# Fitting a minibinder to the helices and tail of a DUF433 protein

A tyrosine on one of the target's helices lies at the center of this site, with side chains from the binder's sheet gathered around it. The target is a DUF433 domain-containing protein from Cyanophyceae, and the binder is an 82-residue minibinder. All structures here are predicted, and each outcome rests on a model's scoring of the interface, not on measurement.

Target sequence: MTLAIALEPAPIETDGYGVVRVAKTRVTLDTVVTAFLEGCTPEEIAEQYPSLQLPDIYLVIGYYLRHRADRHESSHHIC

Starting binder: MARLKRLFMLLDKKNKRIYVIGTIEDDGEIDYLALPAEYDPEKLKNVKSIIREVVKELYKIKGLPFNEEKDIPYDKVKVKVN

A model of the two together, with the target as the first chain:
């Protein structure tokens, strides 16, 4: 058995205006999360935002999902 | 009974990491699971074996009974190798 849970910090940074950005890019956490909740796969998000690395997209979605465990939300939109 | 319905998986062999997002459905209610994990690519080379270990771990986290012959939806797994 060679698979073990490994905690990683999400690659997010808050700028001087309170905006949460992903991996020192201009892409915001809200942008990534909104696209995922609207039905985009992580891979589709990476294609739409080429400045993002795929592992970072998985990490920020994971961060959102773990923290939303305190509250339940849903949305229905296209992607 | 709650069941895994869809799995997104990113294999990052160079960093010995797997990134996972899974959807679990119970009577129309959908829940999400996400985890990063370390894995040993020298010991887990076969993609189906990797999927089996990931799904086993997800069911363990949720405290759900797991039957490896029934509960792995191979046709609903999307795997990207980085």
């Amino acid at each position: 058995m060679t698979l073990a849970i490994a905690l990683e910090p999400a690659p997010i940074e808050t700028d001087g205006y309170g905006v949460v950005r992903v991996a020192k890019t201009r892409v915001t956490l809200d942008t990534v999360v909104t696209a995922f909740l609207e039905g985009c796969t992580p891979e589709e998000i990476a294609e739409q935002y080429p400045s993002l690395q795929l592992p970072d997209i998985y990490l920020v979605i994971g961060y959102y999902l773990r923290h939303r465990a305190d509250r339940h939300e849903s949305s229905h939109h296209i992607c | 009974m709650a069941r895994l319905k869809r799995l997104f998986m990113l294999l990052d062999k160079k960093n010995k990491r797997i990134y996972v997002i899974g959807t679990i459905e119970d009577d129309g209610e959908i829940d999400y699971l996400a985890l990063p994990a370390e894995y040993d690519p020298e010991k887990l080379k076969n993609v189906k074996s990797i999927i089996r270990e990931v799904v086993k771990e997800l069911y363990k986290i949720k405290g759900l009974p797991f039957n490896e012959e029934k509960d792995i939806p191979y046709d609903k797994v999307k795997v990207k190798v980085n």

That tyrosine, Tyr58, meets binder Phe8, Leu10, Tyr19 and Ile21. The target's N-terminal tail runs alongside binder strand 3. Each variant mutates the working design, the best binder so far, which stays the same unless a replacement is noted.

## The sheet over the target's helices

L10M changes a strand 1 leucine that rests on target Leu54, Pro55 and Tyr58. The score is essentially unchanged. Methionine reaches the same residues, apparently an adequate nonpolar substitute.

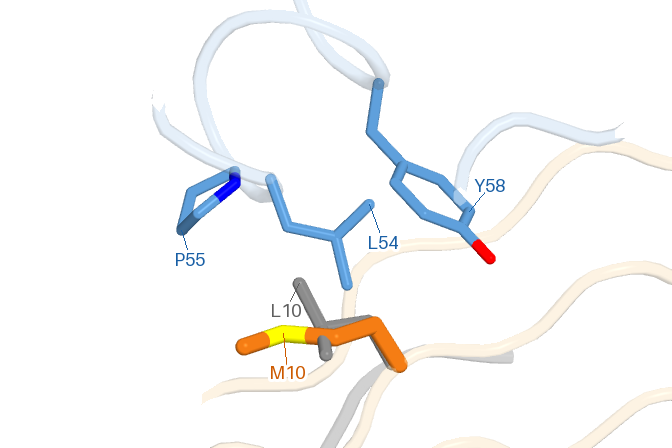
L10M beside target Leu54, Pro55 and Tyr58, with the old side chain gray, the new one orange and target residues blue. These views use one predicted model apiece and draw its polar contacts as dashes; some don't hold up in repeat predictions, and the text doesn't count them.

In M9W+E38L+E53I, binder Met9 grazes target Tyr58, Glu38 pairs its backbone with target Ala4 and touches Ala6, and Glu53 skims target Met1 and Leu3. The calculation disfavors this variant. Trp9 gains a backbone hydrogen bond to Tyr58, Leu38 keeps the pairing and Ile53 meets Leu3, so the contacts do not explain the decline.

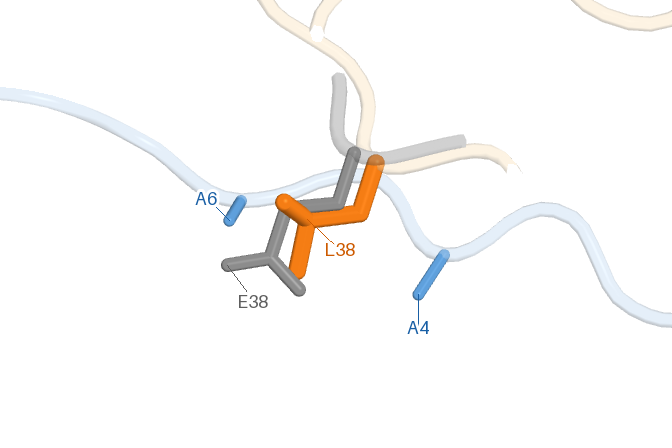
E38L with target Ala4 and Ala6.

Y32I+I61W alters a strand 3 tyrosine lying against target Phe36, Leu65 and Arg68, and a helix isoleucine touching target Ile5. By the model, binding is about as likely as before. Ile32 keeps Phe36 and Leu65 but loses Arg68, while Trp61 stays on Ile5. Position 32 may not need a ring.

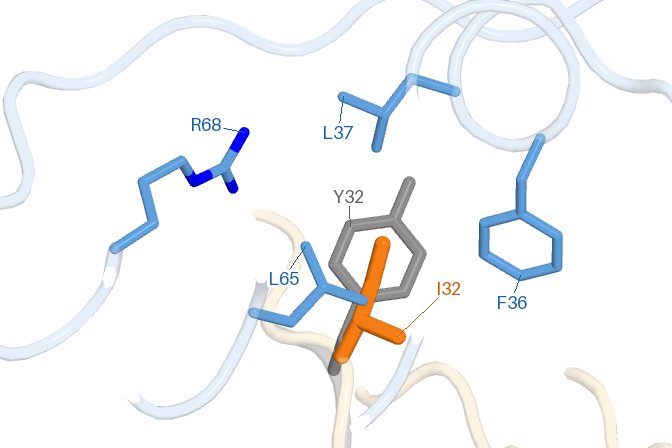
Y32I with target Phe36, Leu37, Leu65 and Arg68.

L10I+Y19L changes two binder residues that cover target Pro55 and Tyr58; Tyr19 also touches target Leu59 and hydrogen-bonds to Glu8. The variant is far inferior by the score, and the model cannot place it reliably. Losing the ring and hydroxyl is a plausible cause, though isoleucine's branching could also matter.

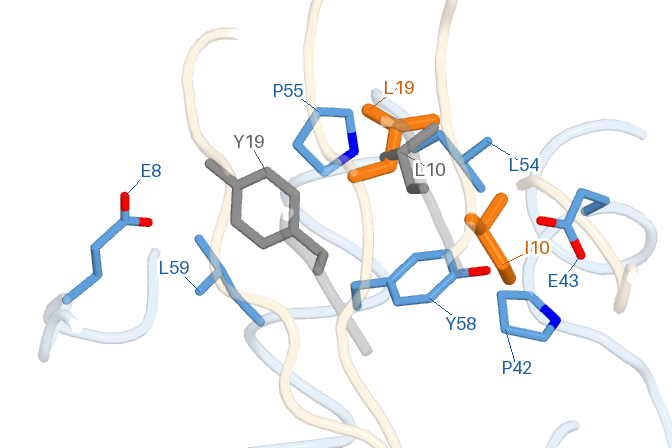
L10I+Y19L laid onto the earlier design's pose, near target Glu8, Pro55, Tyr58 and Leu59.

## The loops and the target's tail

N15K+K76E mutates two loop residues with no lasting target contact. This variant is more likely to bind, by the model, and becomes the working design. Neither new side chain engages the target steadily, though binder Tyr19 now leans on target Glu8. Redistributed charge may help, but neither mutation can be credited alone.

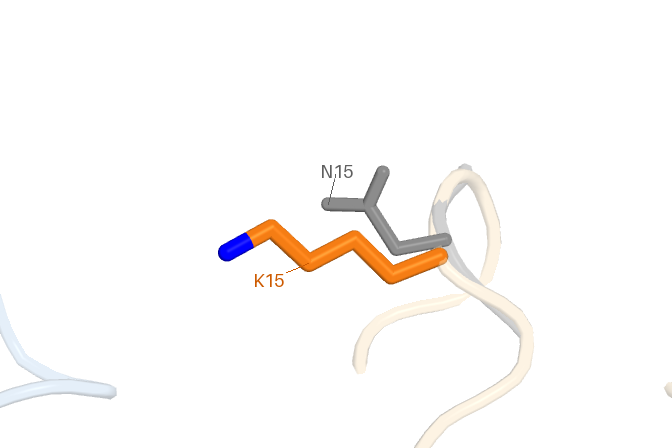
N15K, with no target residue near enough to draw.

R17M+V20M+E53N replaces the strand 2 arginine that forms a salt bridge with target Glu8, along with binder Val20 and Glu53, which only brush target Tyr58 and the tail, respectively. The calculation strongly disfavors it. No dependable complex emerges, perhaps partly because methionine cannot supply the salt bridge.

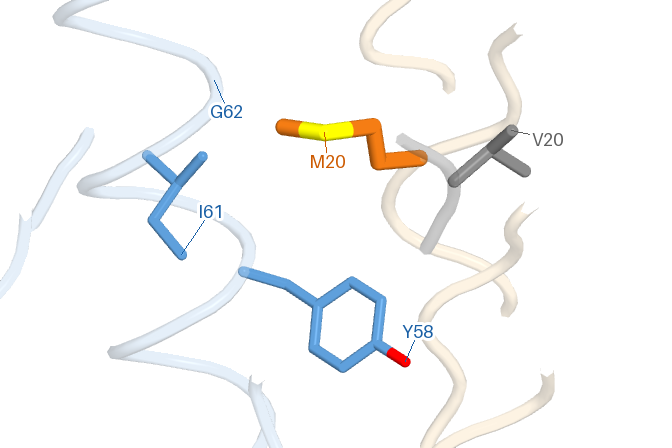
V20M superimposed on the earlier design's pose, with target Tyr58, Ile61 and Gly62.

In P36V+L44N+S49D, binder Pro36 pairs its backbone with target Ala6 and contacts Glu8 and Leu59. Binder Leu44 touches target Thr2, while Ser49 has no steady partner. Superior by the score, this variant becomes the working design. Val36 keeps the pairing, binder Asn44 and Ile50 meet target Met1, Asp49 grazes it, and binder Lys15 reaches target Pro55. Valine generally suits a strand better than proline, which may contribute.

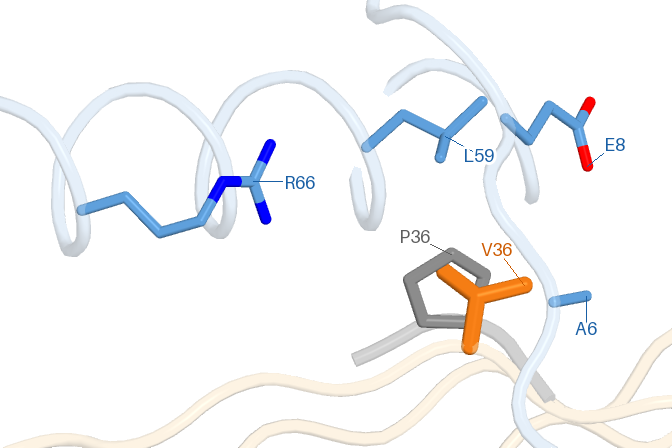
P36V with target Ala6, Glu8, Leu59 and Arg66.

M9T+R17H+E53W changes the methionine near target Tyr58, the arginine bridging to target Glu8 and the glutamate now on target Met1. The model rates binding as less likely. Thr9 remains marginal, Trp53 spreads along the tail, and His17 offers Glu8 only a hydrogen bond. The lost charge pair may outweigh the added packing.

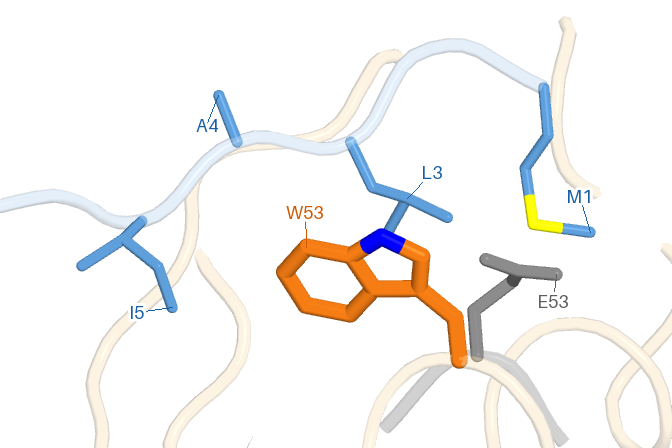
E53W with target Met1, Leu3, Ala4 and Ile5.

## Nonpolar contacts across the strands

L10N+A37S puts polar groups in place of the leucine on target Leu54, Pro55 and Tyr58 and the alanine on target Leu3. The result is inferior by the score. Asn10 loses Pro55, and Ser37 trades Leu3 for a hydrogen bond to the backbone of target Ala4. Both patches probably prefer nonpolar cover.

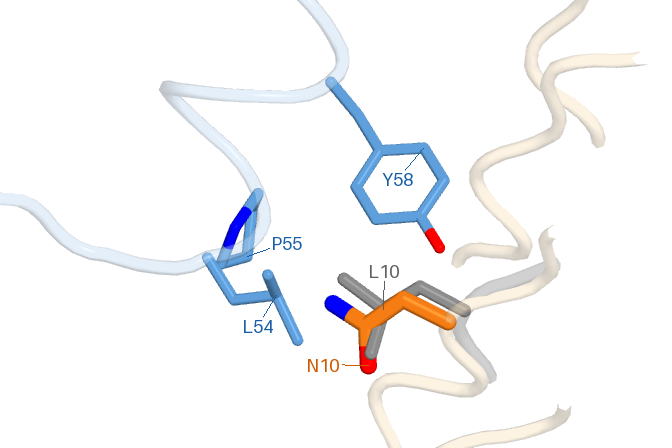
L10N with target Leu54, Pro55 and Tyr58.

L35A shortens a strand 3 side chain that rests on target Ile5. The calculation disfavors the change. Ala35 has no steady target contact, suggesting that leucine's reach helps hold the tail against the binder.

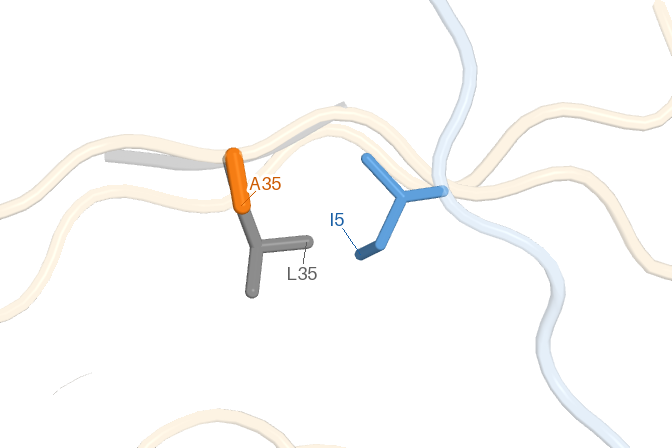
L35A with target Ile5.

L10M+V20L+N82V revisits binder Leu10 on the helical patch, together with Val20, which skims target Tyr58, and Asn82, which skims target Leu54 and Pro55. This combination is less likely to bind, by the model. Met10 keeps leucine's partners and the other two stay peripheral. Since L10M alone is neutral in the starting design, suspicion falls on V20L or N82V.

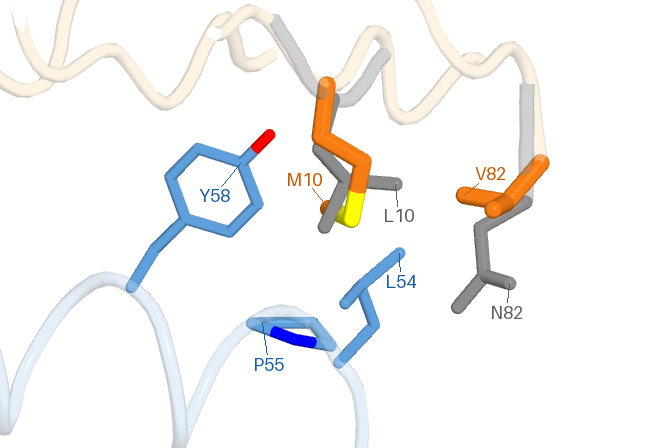
L10M+N82V with target Leu54, Pro55 and Tyr58.

In M9A+I18K+V36M, binder Met9 and Ile18 lightly touch target Tyr58 and Leu3, respectively, and Val36 pairs with target Ala6. By the score it is far inferior, with no trustworthy placement on the target. A charge at the formerly nonpolar position 18 might disturb the fold, but the mutations cannot be separated.

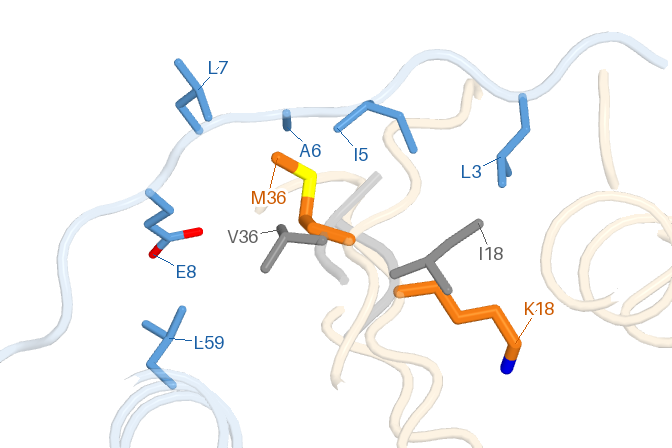
I18K+V36M laid onto the earlier design's pose, near target Leu3, Ile5, Ala6 and Leu59.

I21V trims a strand 2 residue nestled among target Phe36, Tyr58 and Ile61. The variant is disfavored by the calculation. Valine touches the same residues but, being one carbon smaller, probably fills the space less well.

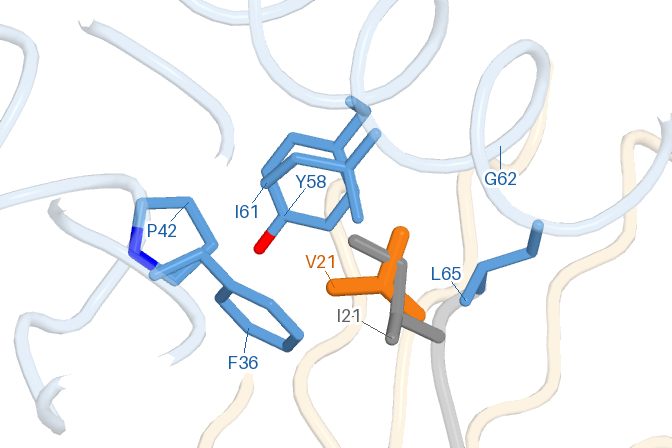
I21V with target Phe36, Tyr58, Ile61 and their neighbors.

## The rim and center of the sheet

I24F changes a strand 2 residue that has no persistent target contact. Binding is more likely, by the model, and the working design takes on the mutation. Phe24 has no steady partner on the target either, so any explanation, such as better packing within the binder, is conjecture.

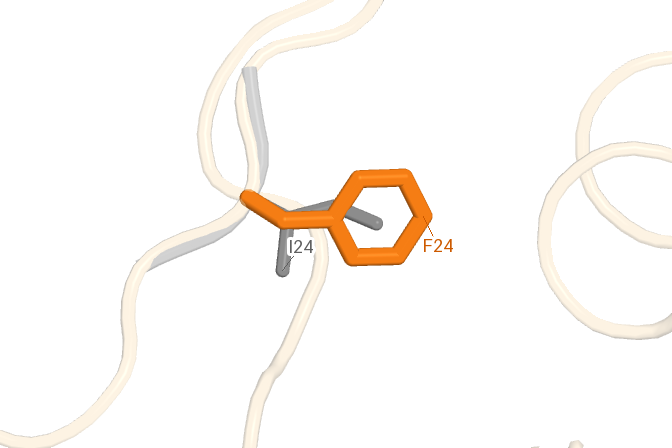
I24F, with no target residue close enough to show.

F8W+E53H enlarges the ring lying against target Phe36, Thr41, Pro42 and Tyr58, and replaces the glutamate on target Met1. The pair is inferior by the score. Trp8 retains those partners and His53 adds a hydrogen bond to the Met1 backbone, leaving no evident cause in the contacts.

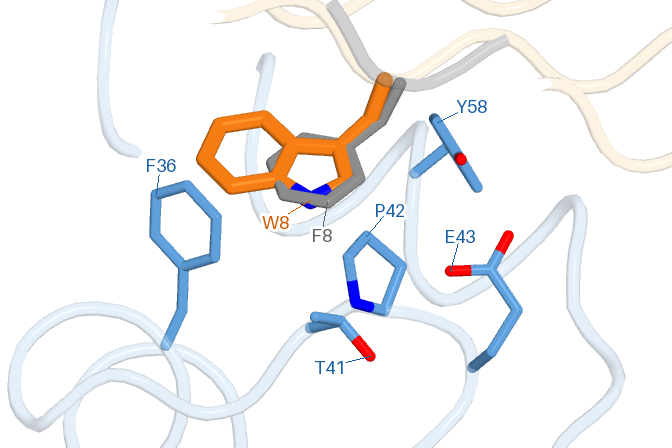
F8W with target Phe36, Thr41, Pro42, Glu43 and Tyr58.

A37Y introduces a ring where alanine touches target Leu3. The calculation has no clear preference. Tyr37 reaches both Leu3 and target Ile5, while binder Leu35 and Glu57 lose Ile5, so gain and loss may cancel.

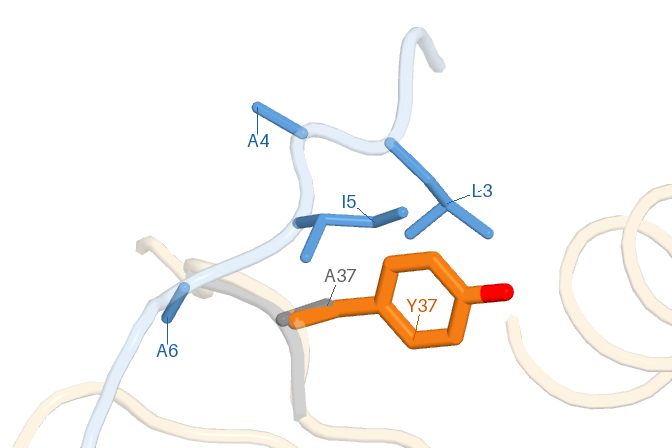
A37Y with target Leu3, Ala4, Ile5 and Ala6.

In R17K+L33D+A37V, binder Arg17 touches target Ala6 and bridges to Glu8, Leu33 has no steady partner, and Ala37 meets target Leu3. The model finds this variant less likely to bind. Lys17 keeps the salt bridge but loses Ala6, Val37 adds target Ala4, and Asp33 stays unengaged. The lost arginine packing or aspartate's poor fit in strands could be responsible.

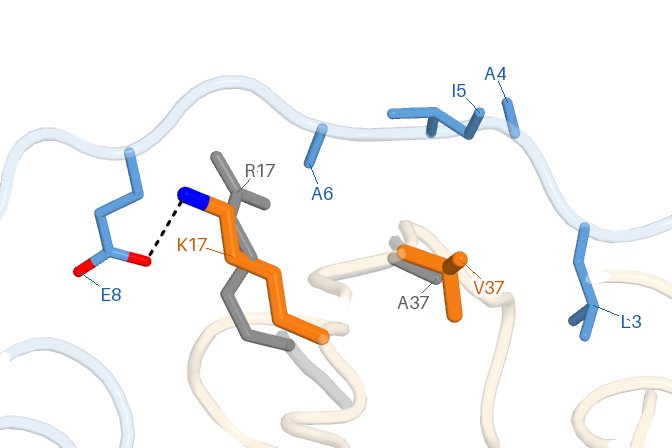
R17K+A37V with target Leu3, Ala4, Ile5, Ala6 and Glu8.

K80R swaps a strand 4 lysine that now only brushes target Glu43 and Leu54. The score is about level. Arginine settles against both, but this extra contact at the rim appears to add little.

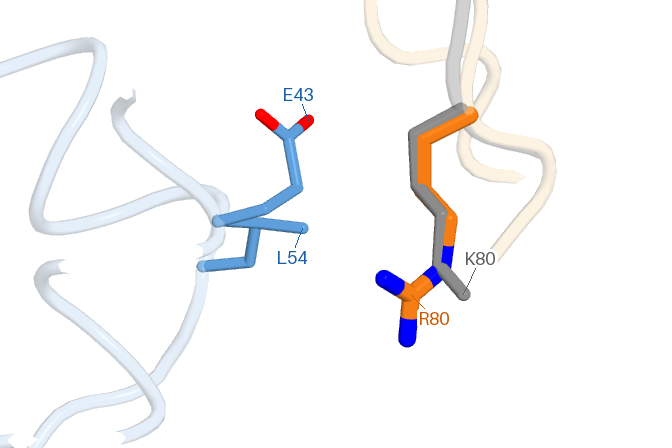
K80R with target Glu43 and Leu54.

## The whole interface

The best design carries N15K+I24F+P36V+L44N+S49D+K76E. By the model, it is far more likely to bind than the start, and its interface is predicted with confidence.

Final binder: MARLKRLFMLLDKKKKRIYVIGTFEDDGEIDYLALVAEYDPEKNKNVKDIIREVVKELYKIKGLPFNEEKDIPYDEVKVKVN

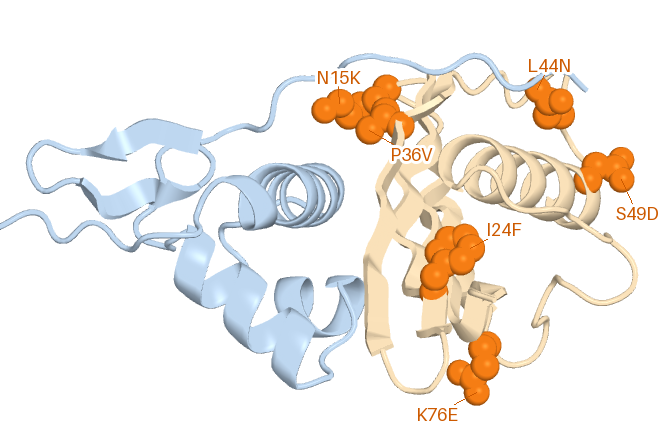
The final complex, with the target pale blue, the binder pale orange and side chains that differ from the start as orange spheres.

The predictions favor a closely fitted nonpolar surface around target Tyr58: binder Phe8, leucine or methionine at 10, Tyr19, and isoleucine over valine at 21. Nearby, tyrosine or isoleucine at binder position 32 can cover target Phe36 and Leu65. Target Glu8 appears to want positive and polar partners, and in the final model it receives salt bridges from binder Lys15 and Arg17 and a hydrogen bond from Tyr19.

Along the tail, the favored design pairs the backbones of binder Val36 and Glu38 with target Ala6 and Ala4. Binder Leu35 reaches target Ile5, and either alanine or tyrosine at 37 covers target Leu3. The predictions argue against shrinking binder Ile21 or Leu35. Less certainly, because these mutations come in combinations, they also argue against replacing Arg17 or Tyr19 and against polar or charged side chains at binder positions 10, 18 and 33.